Scientist: The target is an OmpA family protein from Ornithobacterium rhinotracheale, possibly just one domain: MKLGGYTDNAGSQEVNQPLSNERAQTAMKTMVSLGLKKDRVSAEGYGAAHFVCATNDTPACMAQNRRVDLRVVEK

The starting binder is a nanobody, numbered sequentially along its chain: QVQLQESGGGLVQAGGSLRLSCAASGITISSYFMAWYRQTPGKQRERIAIIINPSITIYVDSVKGRFTISRDDAKNTMYLQMNSLIPEDTAVYYCNLLRLGADGPEEFWGRGTQVTVSS

Here is the predicted structure of the unmutated complex.
Amino acid sequence: MKLGGYTDNAGSQEVNQPLSNERAQTAMKTMVSLGLKKDRVSAEGYGAAHFVCATNDTPACMAQNRRVDLRVVEK
Amino acid sequence: QVQLQESGGGLVQAGGSLRLSCAASGITISSYFMAWYRQTPGKQRERIAIIINPSITIYVDSVKGRFTISRDDAKNTMYLQMNSLIPEDTAVYYCNLLRLGADGPEEFWGRGTQVTVSS
Repeated sequence: MKLGGYTDNAGSQEVNQPLSNERAQTAMKTMVSLGLKKDRVSAEGYGAAHFVCATNDTPACMAQNRRVDLRVVEK
Repeated sequence: QVQLQESGGGLVQAGGSLRLSCAASGITISSYFMAWYRQTPGKQRERIAIIINPSITIYVDSVKGRFTISRDDAKNTMYLQMNSLIPEDTAVYYCNLLRLGADGPEEFWGRGTQVTVSS
């Protein structure tokens, strides 16, 4: 499975990319602690991308974009 | 406001079966991982089963093959089917919701239900 870290649209790439990666890495550590083997999970930060709420026009909208997504990797 | 209500615990003879339920209110379980923990007096609470999604369930060795975790998102409820019970399974059983949040994991806990297995 893959874990993706994301930010809202505030801030620069230089801030958002490492922040999103840190989110993904923290989530990966959580998954390993739950009993998933490290070779079955990967983590990547995408910064301000793939918005859940595309407008980023309210604090509630932006909060939806600050997230970690989990996707099952197909064979 | 968020509540997890365990039910189905009680006294059972060794070799018997119980089915625990965990009904959630004030929260929709579909975005959460769901787990069962148990605790005996004087020991740390241990996670015995977790369902991450329909394809991924993880059990500790002591319950593999005997316990089955499942979820029904339409009923907002998780289950633990416990078969071939032994006295060592005697514990308070807790349900747990866990979600990967932007600022770390988010968790909710039930109040626990006692399971007692007599020899």

Where does it sit?

Colleague: On a largely hydrophobic patch formed by the target's helical Ala27, Thr30, Met31 and Leu34, strand residues Val68 and Leu70, and loop residues Gly35 and Leu36. Target Arg23 and Arg66 flank it. All structures and binding outcomes here are computed, and none has been tested experimentally.

Scientist: The first step is F33W+I52L+A102Y. The binder's Phe33 rests on target Met31, Leu34 and Leu70, Ile52 on Met31 and Leu36, and Ala102 on Arg23 and Arg66. The predicted effect?

Colleague: Decline, and a large one. No reliable pose emerges, and the three changes can't be separated. The starting design remains the incumbent, our best so far.

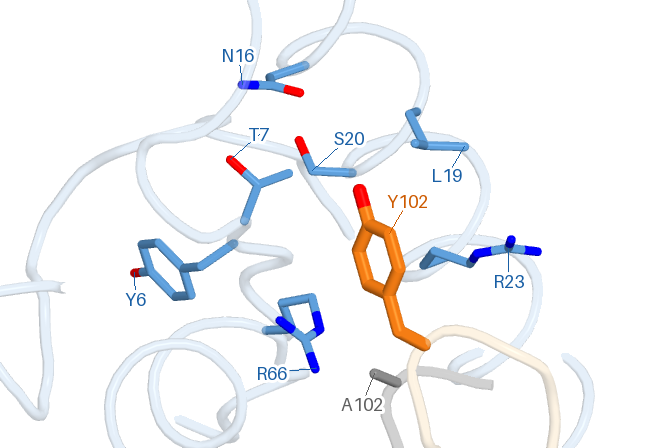
A102Y near target Arg23 and Arg66, with the old side chain gray, the new one orange and target residues blue. Each close-up shows one of several predicted models, with close polar atoms joined by dashes; the text goes by what most predictions agree on, which may be fewer bonds.

Scientist: Is F33W alone, enlarging that CDR1 ring against target Met31, Leu34 and Leu70, bad news?

Colleague: Yes, very bad for predicted binding. The model finds no convincing placement, so tryptophan is probably too bulky here.

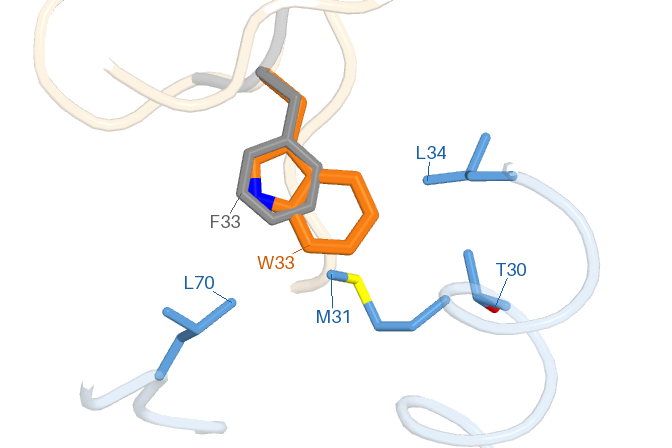
F33W overlaid on the incumbent's pose, beside target Met31, Leu34 and Leu70.

Scientist: I52V shortens the CDR2 residue touching target Met31 and Leu36. I claim it beats the incumbent. Agree?

Colleague: Disagree; it is predicted to bind far worse, with no dependable pose. Isoleucine's extra carbon may be needed to reach the hydrophobic surface.

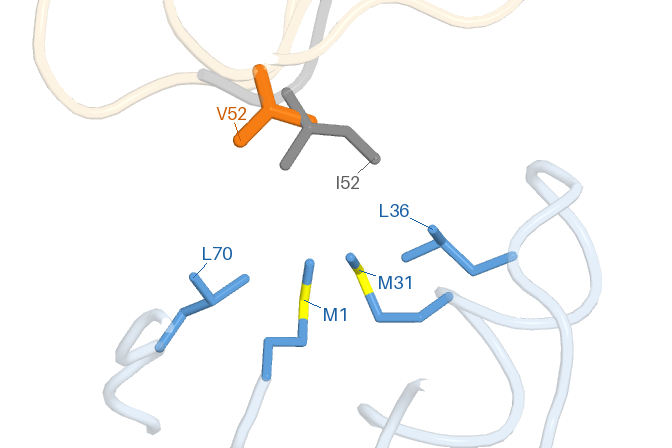
I52V overlaid on the incumbent's pose, near target Met31 and Leu36.

Scientist: The binder's Met34, in CDR1, has no lasting target contact. M34V: keep, cut or indifferent?

Colleague: Keep; predicted binding improves, making this the incumbent. Valine has no lasting contact either, so contacts don't explain it. This position usually faces a nanobody's core, and valine might steady neighboring Phe33.

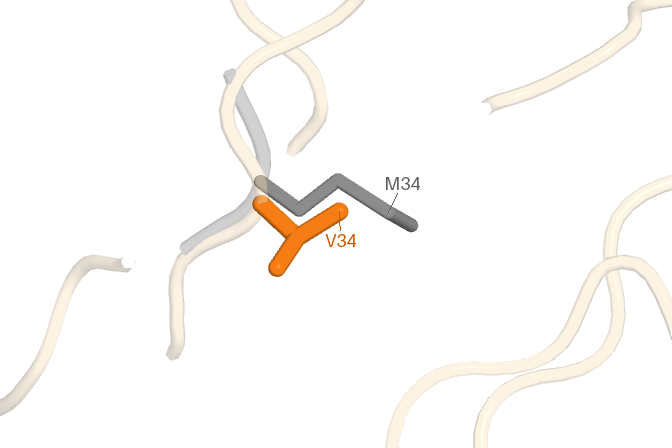
M34V, with no target residue close enough to draw.

Scientist: Next is I50R+I58T+L100F. The binder's Ile50 meets target Leu34, Ile58 meets Gly35, and Leu100, in CDR3, covers Ala27, Thr30, Met31 and Val68. A verdict on the prediction?

Colleague: Decline. It is steep, leaving no credible pose. Charge, polarity and bulk arrive together at nonpolar contacts, and any could be responsible.

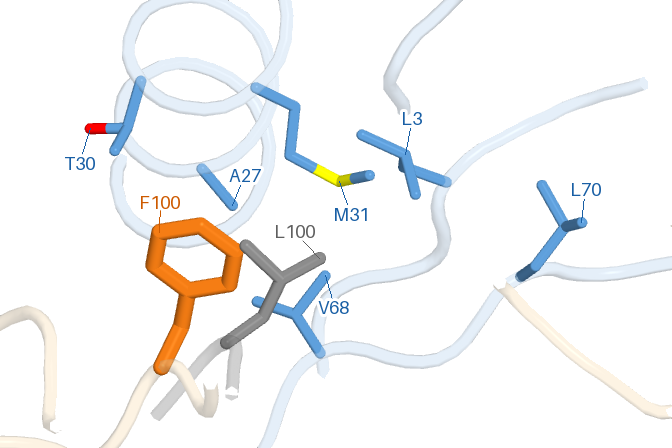
L100F among target Ala27, Thr30, Met31 and Val68.

Scientist: The binder's Ala102 lies against target Arg23 and Arg66, its backbone hydrogen-bonding to Arg23. Is A102G bad news?

Colleague: Yes, predicted binding weakens. The hydrogen bond survives and the binder's Asp103 gains a salt bridge to Arg23, but the packing on both arginines disappears. Alanine's methyl probably supplies that fit, and glycine may also loosen the loop.

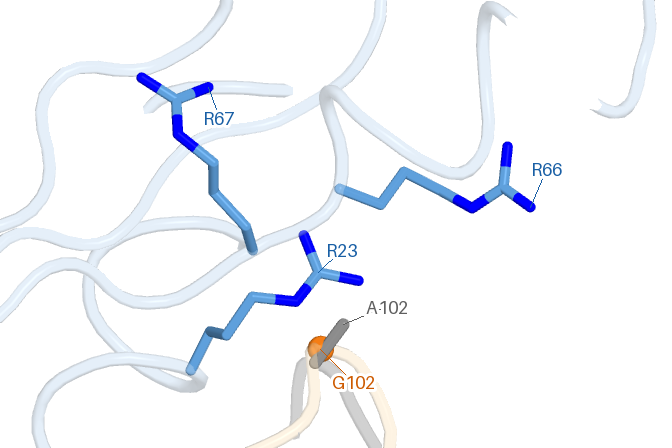
A102G beside target Arg23 and Arg66.

Scientist: L100N replaces the leucine covering target Ala27, Thr30, Met31 and Val68. Suppose I call that a better binder?

Colleague: I disagree; the prediction is far worse, without a trustworthy pose. Asparagine is similar in shape, but burying its amide on this greasy surface is probably costly.

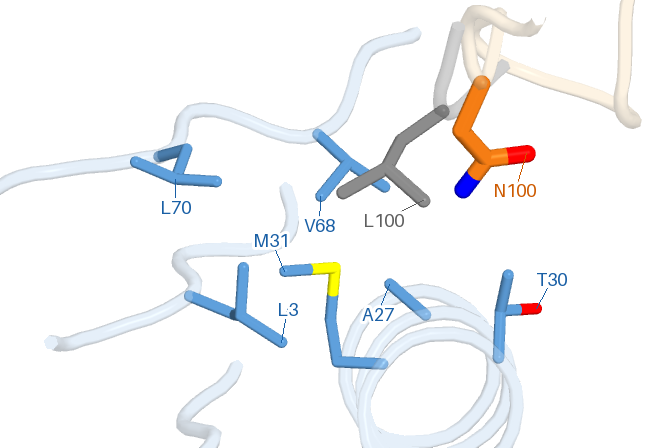
L100N overlaid on the incumbent's pose, near target Ala27, Thr30, Met31 and Val68.

Scientist: The binder's Asn53, in CDR2, only grazes target Met1 and Val72. Your call on N53T?

Colleague: Keep; modelled binding improves, and this becomes the incumbent. Thr53 settles against Val72, plausibly because its methyl suits a nonpolar neighbor better than an amide does.

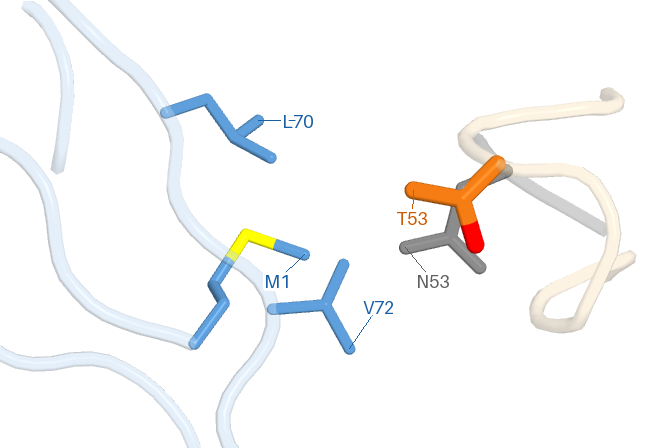
N53T near target Met1, Leu70 and Val72.

Scientist: L100I moves the branch point of the side chain on target Ala27, Thr30, Met31 and Val68. The predicted effect?

Colleague: Decline. Ile100 retains the other contacts but loses Met31. Hydrophobicity alone seems insufficient, and branching farther from the backbone apparently fits better.

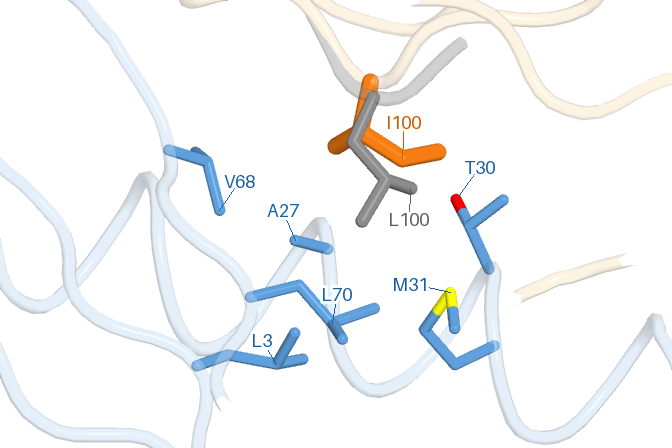
L100I among target Ala27, Thr30, Met31 and Val68.

Scientist: The binder's Ile56, in CDR2, just brushes target Met1. Is I56V bad news?

Colleague: No, neither good nor bad in the prediction. Val56 packs against Met1, while the binder's Phe33 loses target Leu70. These may offset each other, and the incumbent stays.

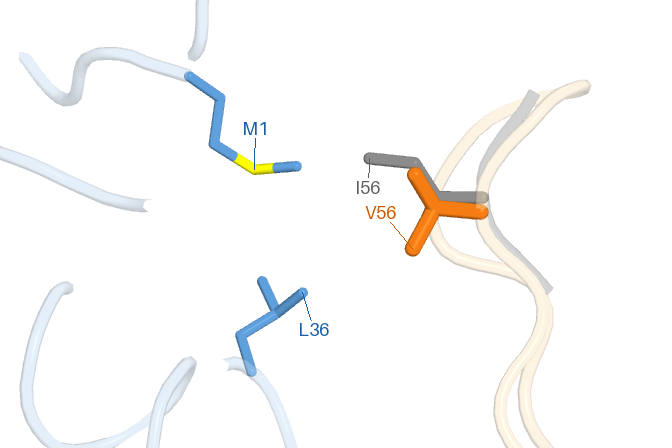
I56V near target Met1 and Leu36.

Scientist: A102G returns, now alongside Thr53. Ala102 still touches target Arg23 and Arg66. I claim the variant binds better.

Colleague: Disagree; it is again predicted to bind worse. Only the backbone hydrogen bond to Arg23 remains there, with no new salt bridge. The repeat supports a role for the methyl.

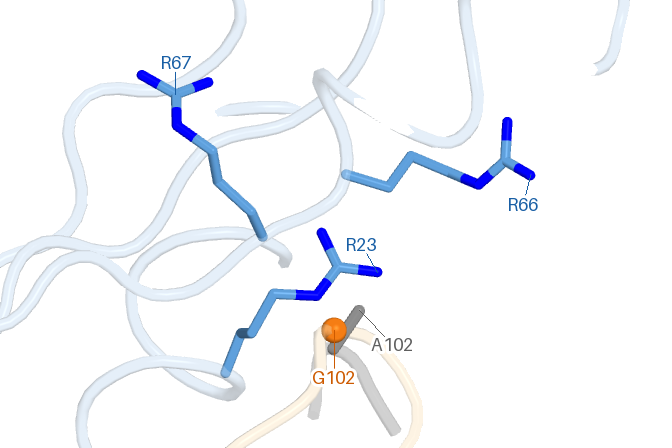
A102G next to target Arg23, Arg66 and Arg67.

Scientist: L100V shortens the residue lying across target Ala27, Thr30, Met31 and Val68. Keep, cut or indifferent?

Colleague: Cut; computed binding worsens. Val100 holds Ala27 and Thr30 but is apparently too short for Met31 and Val68.

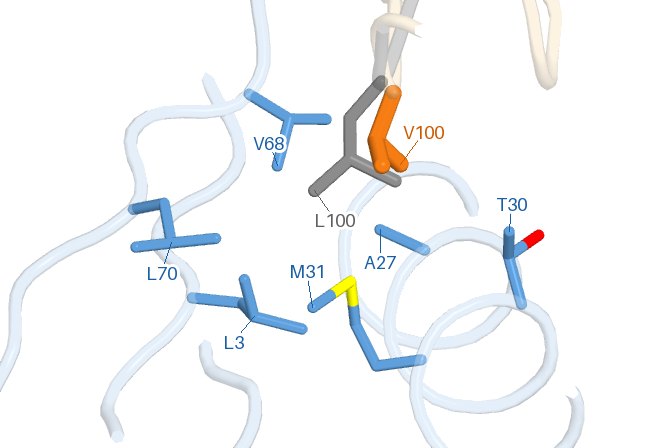
L100V near target Ala27, Thr30, Met31 and Val68.

Scientist: I52K puts lysine where isoleucine meets target Met31 and Leu36. One word?

Colleague: Decline, predicted to be severe. Lys52 makes no steady contact, the binder's Thr53 loses target Val72, and Leu100 loses Val68. A charge on this hydrophobic patch probably unsettles the wider interface.

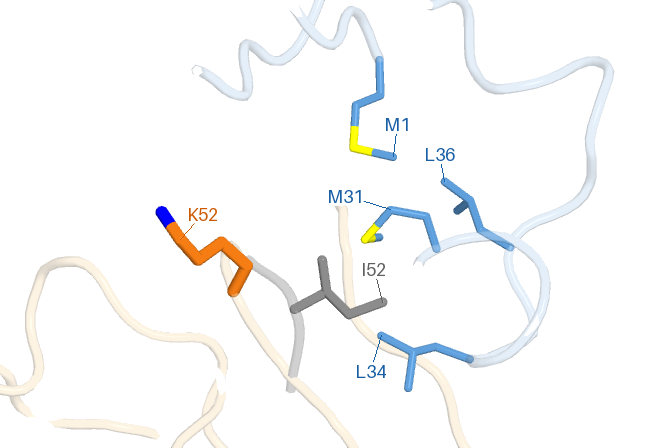
I52K near target Met31, Leu34 and Leu36.

Scientist: Is A102Q bad news, lengthening the alanine against target Arg23 and Arg66?

Colleague: Yes, predicted binding is far worse. Yet Gln102 keeps alanine's contacts and adds a hydrogen bond to Arg66, while the binder's Ile52 gains target Leu34. The contacts don't explain the drop, though a longer side chain might strain the loop.

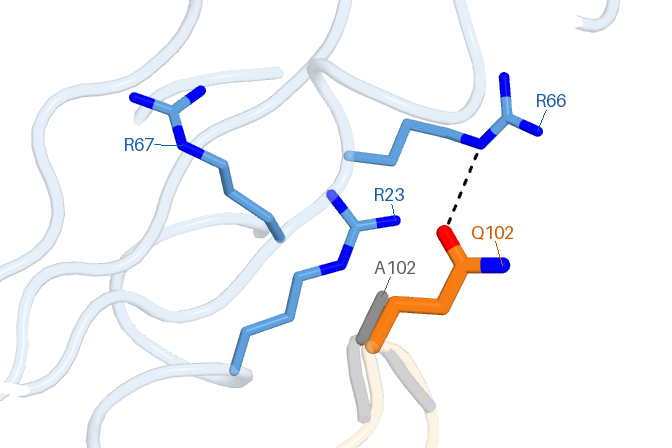
A102Q beside target Arg23 and Arg66.

Scientist: Now Y32F+G101V+P105Y. The binder's Tyr32 has no steady contact, Gly101 skims target Val68, and Pro105 skims Thr30. I claim this beats the incumbent.

Colleague: Agree, it is predicted to bind better and takes over. Tyr105 packs against Thr30, Val101 still only skims Val68, and Phe32 has no steady contact. The binder's Leu100 loses Val68. Tyrosine's broad ring may help cover the helix, but no single change can take the credit.

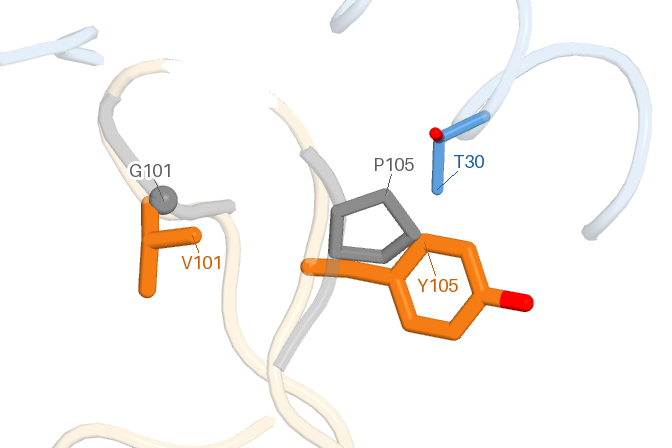
P105Y and G101V, with target Thr30.

Scientist: The binder's Leu100 now rests on target Ala27, Thr30 and Met31. Your call on L100D?

Colleague: Cut; predicted binding falls sharply, and no reliable pose remains. A carboxylate would probably shed water here without finding a compensating partner.

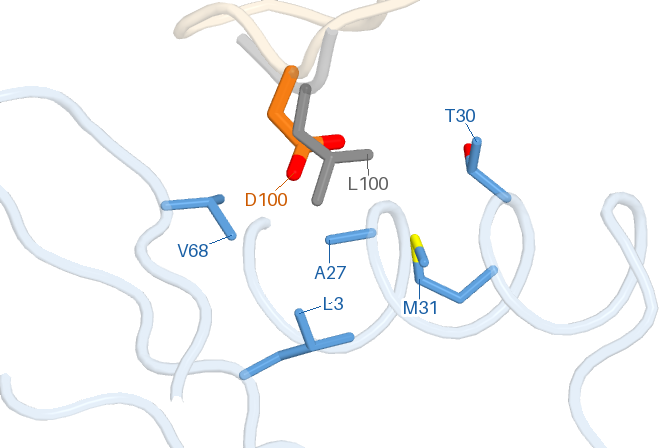
L100D overlaid on the incumbent's pose, near target Ala27, Thr30 and Met31.

Scientist: Which design comes out best?

Colleague: The one carrying M34V, N53T and Y32F+G101V+P105Y: QVQLQESGGGLVQAGGSLRLSCAASGITISSFFVAWYRQTPGKQRERIAIIITPSITIYVDSVKGRFTISRDDAKNTMYLQMNSLIPEDTAVYYCNLLRLVADGYEEFWGRGTQVTVSS

It is predicted to bind far better than the start, with moderate confidence in the modelled interface.

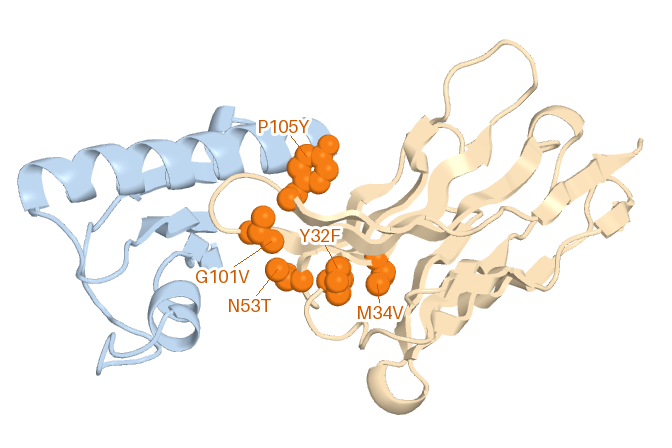
The final complex, target pale blue and binder pale orange, with side chains that differ from the start as orange spheres.

Scientist: What does this target want from a binder?

Colleague: The predictions favor closely fitted hydrophobic side chains around target Met31 and Leu34. The binder's Phe33, Ile52 and Leu100 all meet Met31, and no replacement tried matches them. Binder Ile50 and Leu98 cover Leu34, Ile58 covers Gly35 and Leu36, and framework Arg47 hydrogen-bonds to the backbone of Ser33 and Leu34. None of those four is tested alone.

At the rim, they favor threonine at binder position 53 against target Val72, and a small alanine at 102 against Arg23 and Arg66, with neighboring Asp103 forming a salt bridge to Arg23. Valine at binder position 34 is favored without steady target contact, while Phe32, Val101 and Tyr105 are supported only as a group.

They disfavor tryptophan at binder position 33, shortening or charge at 52, polar, charged or beta-branched residues at 100, and glycine or glutamine at 102, even when a change brings an extra hydrogen bond or salt bridge.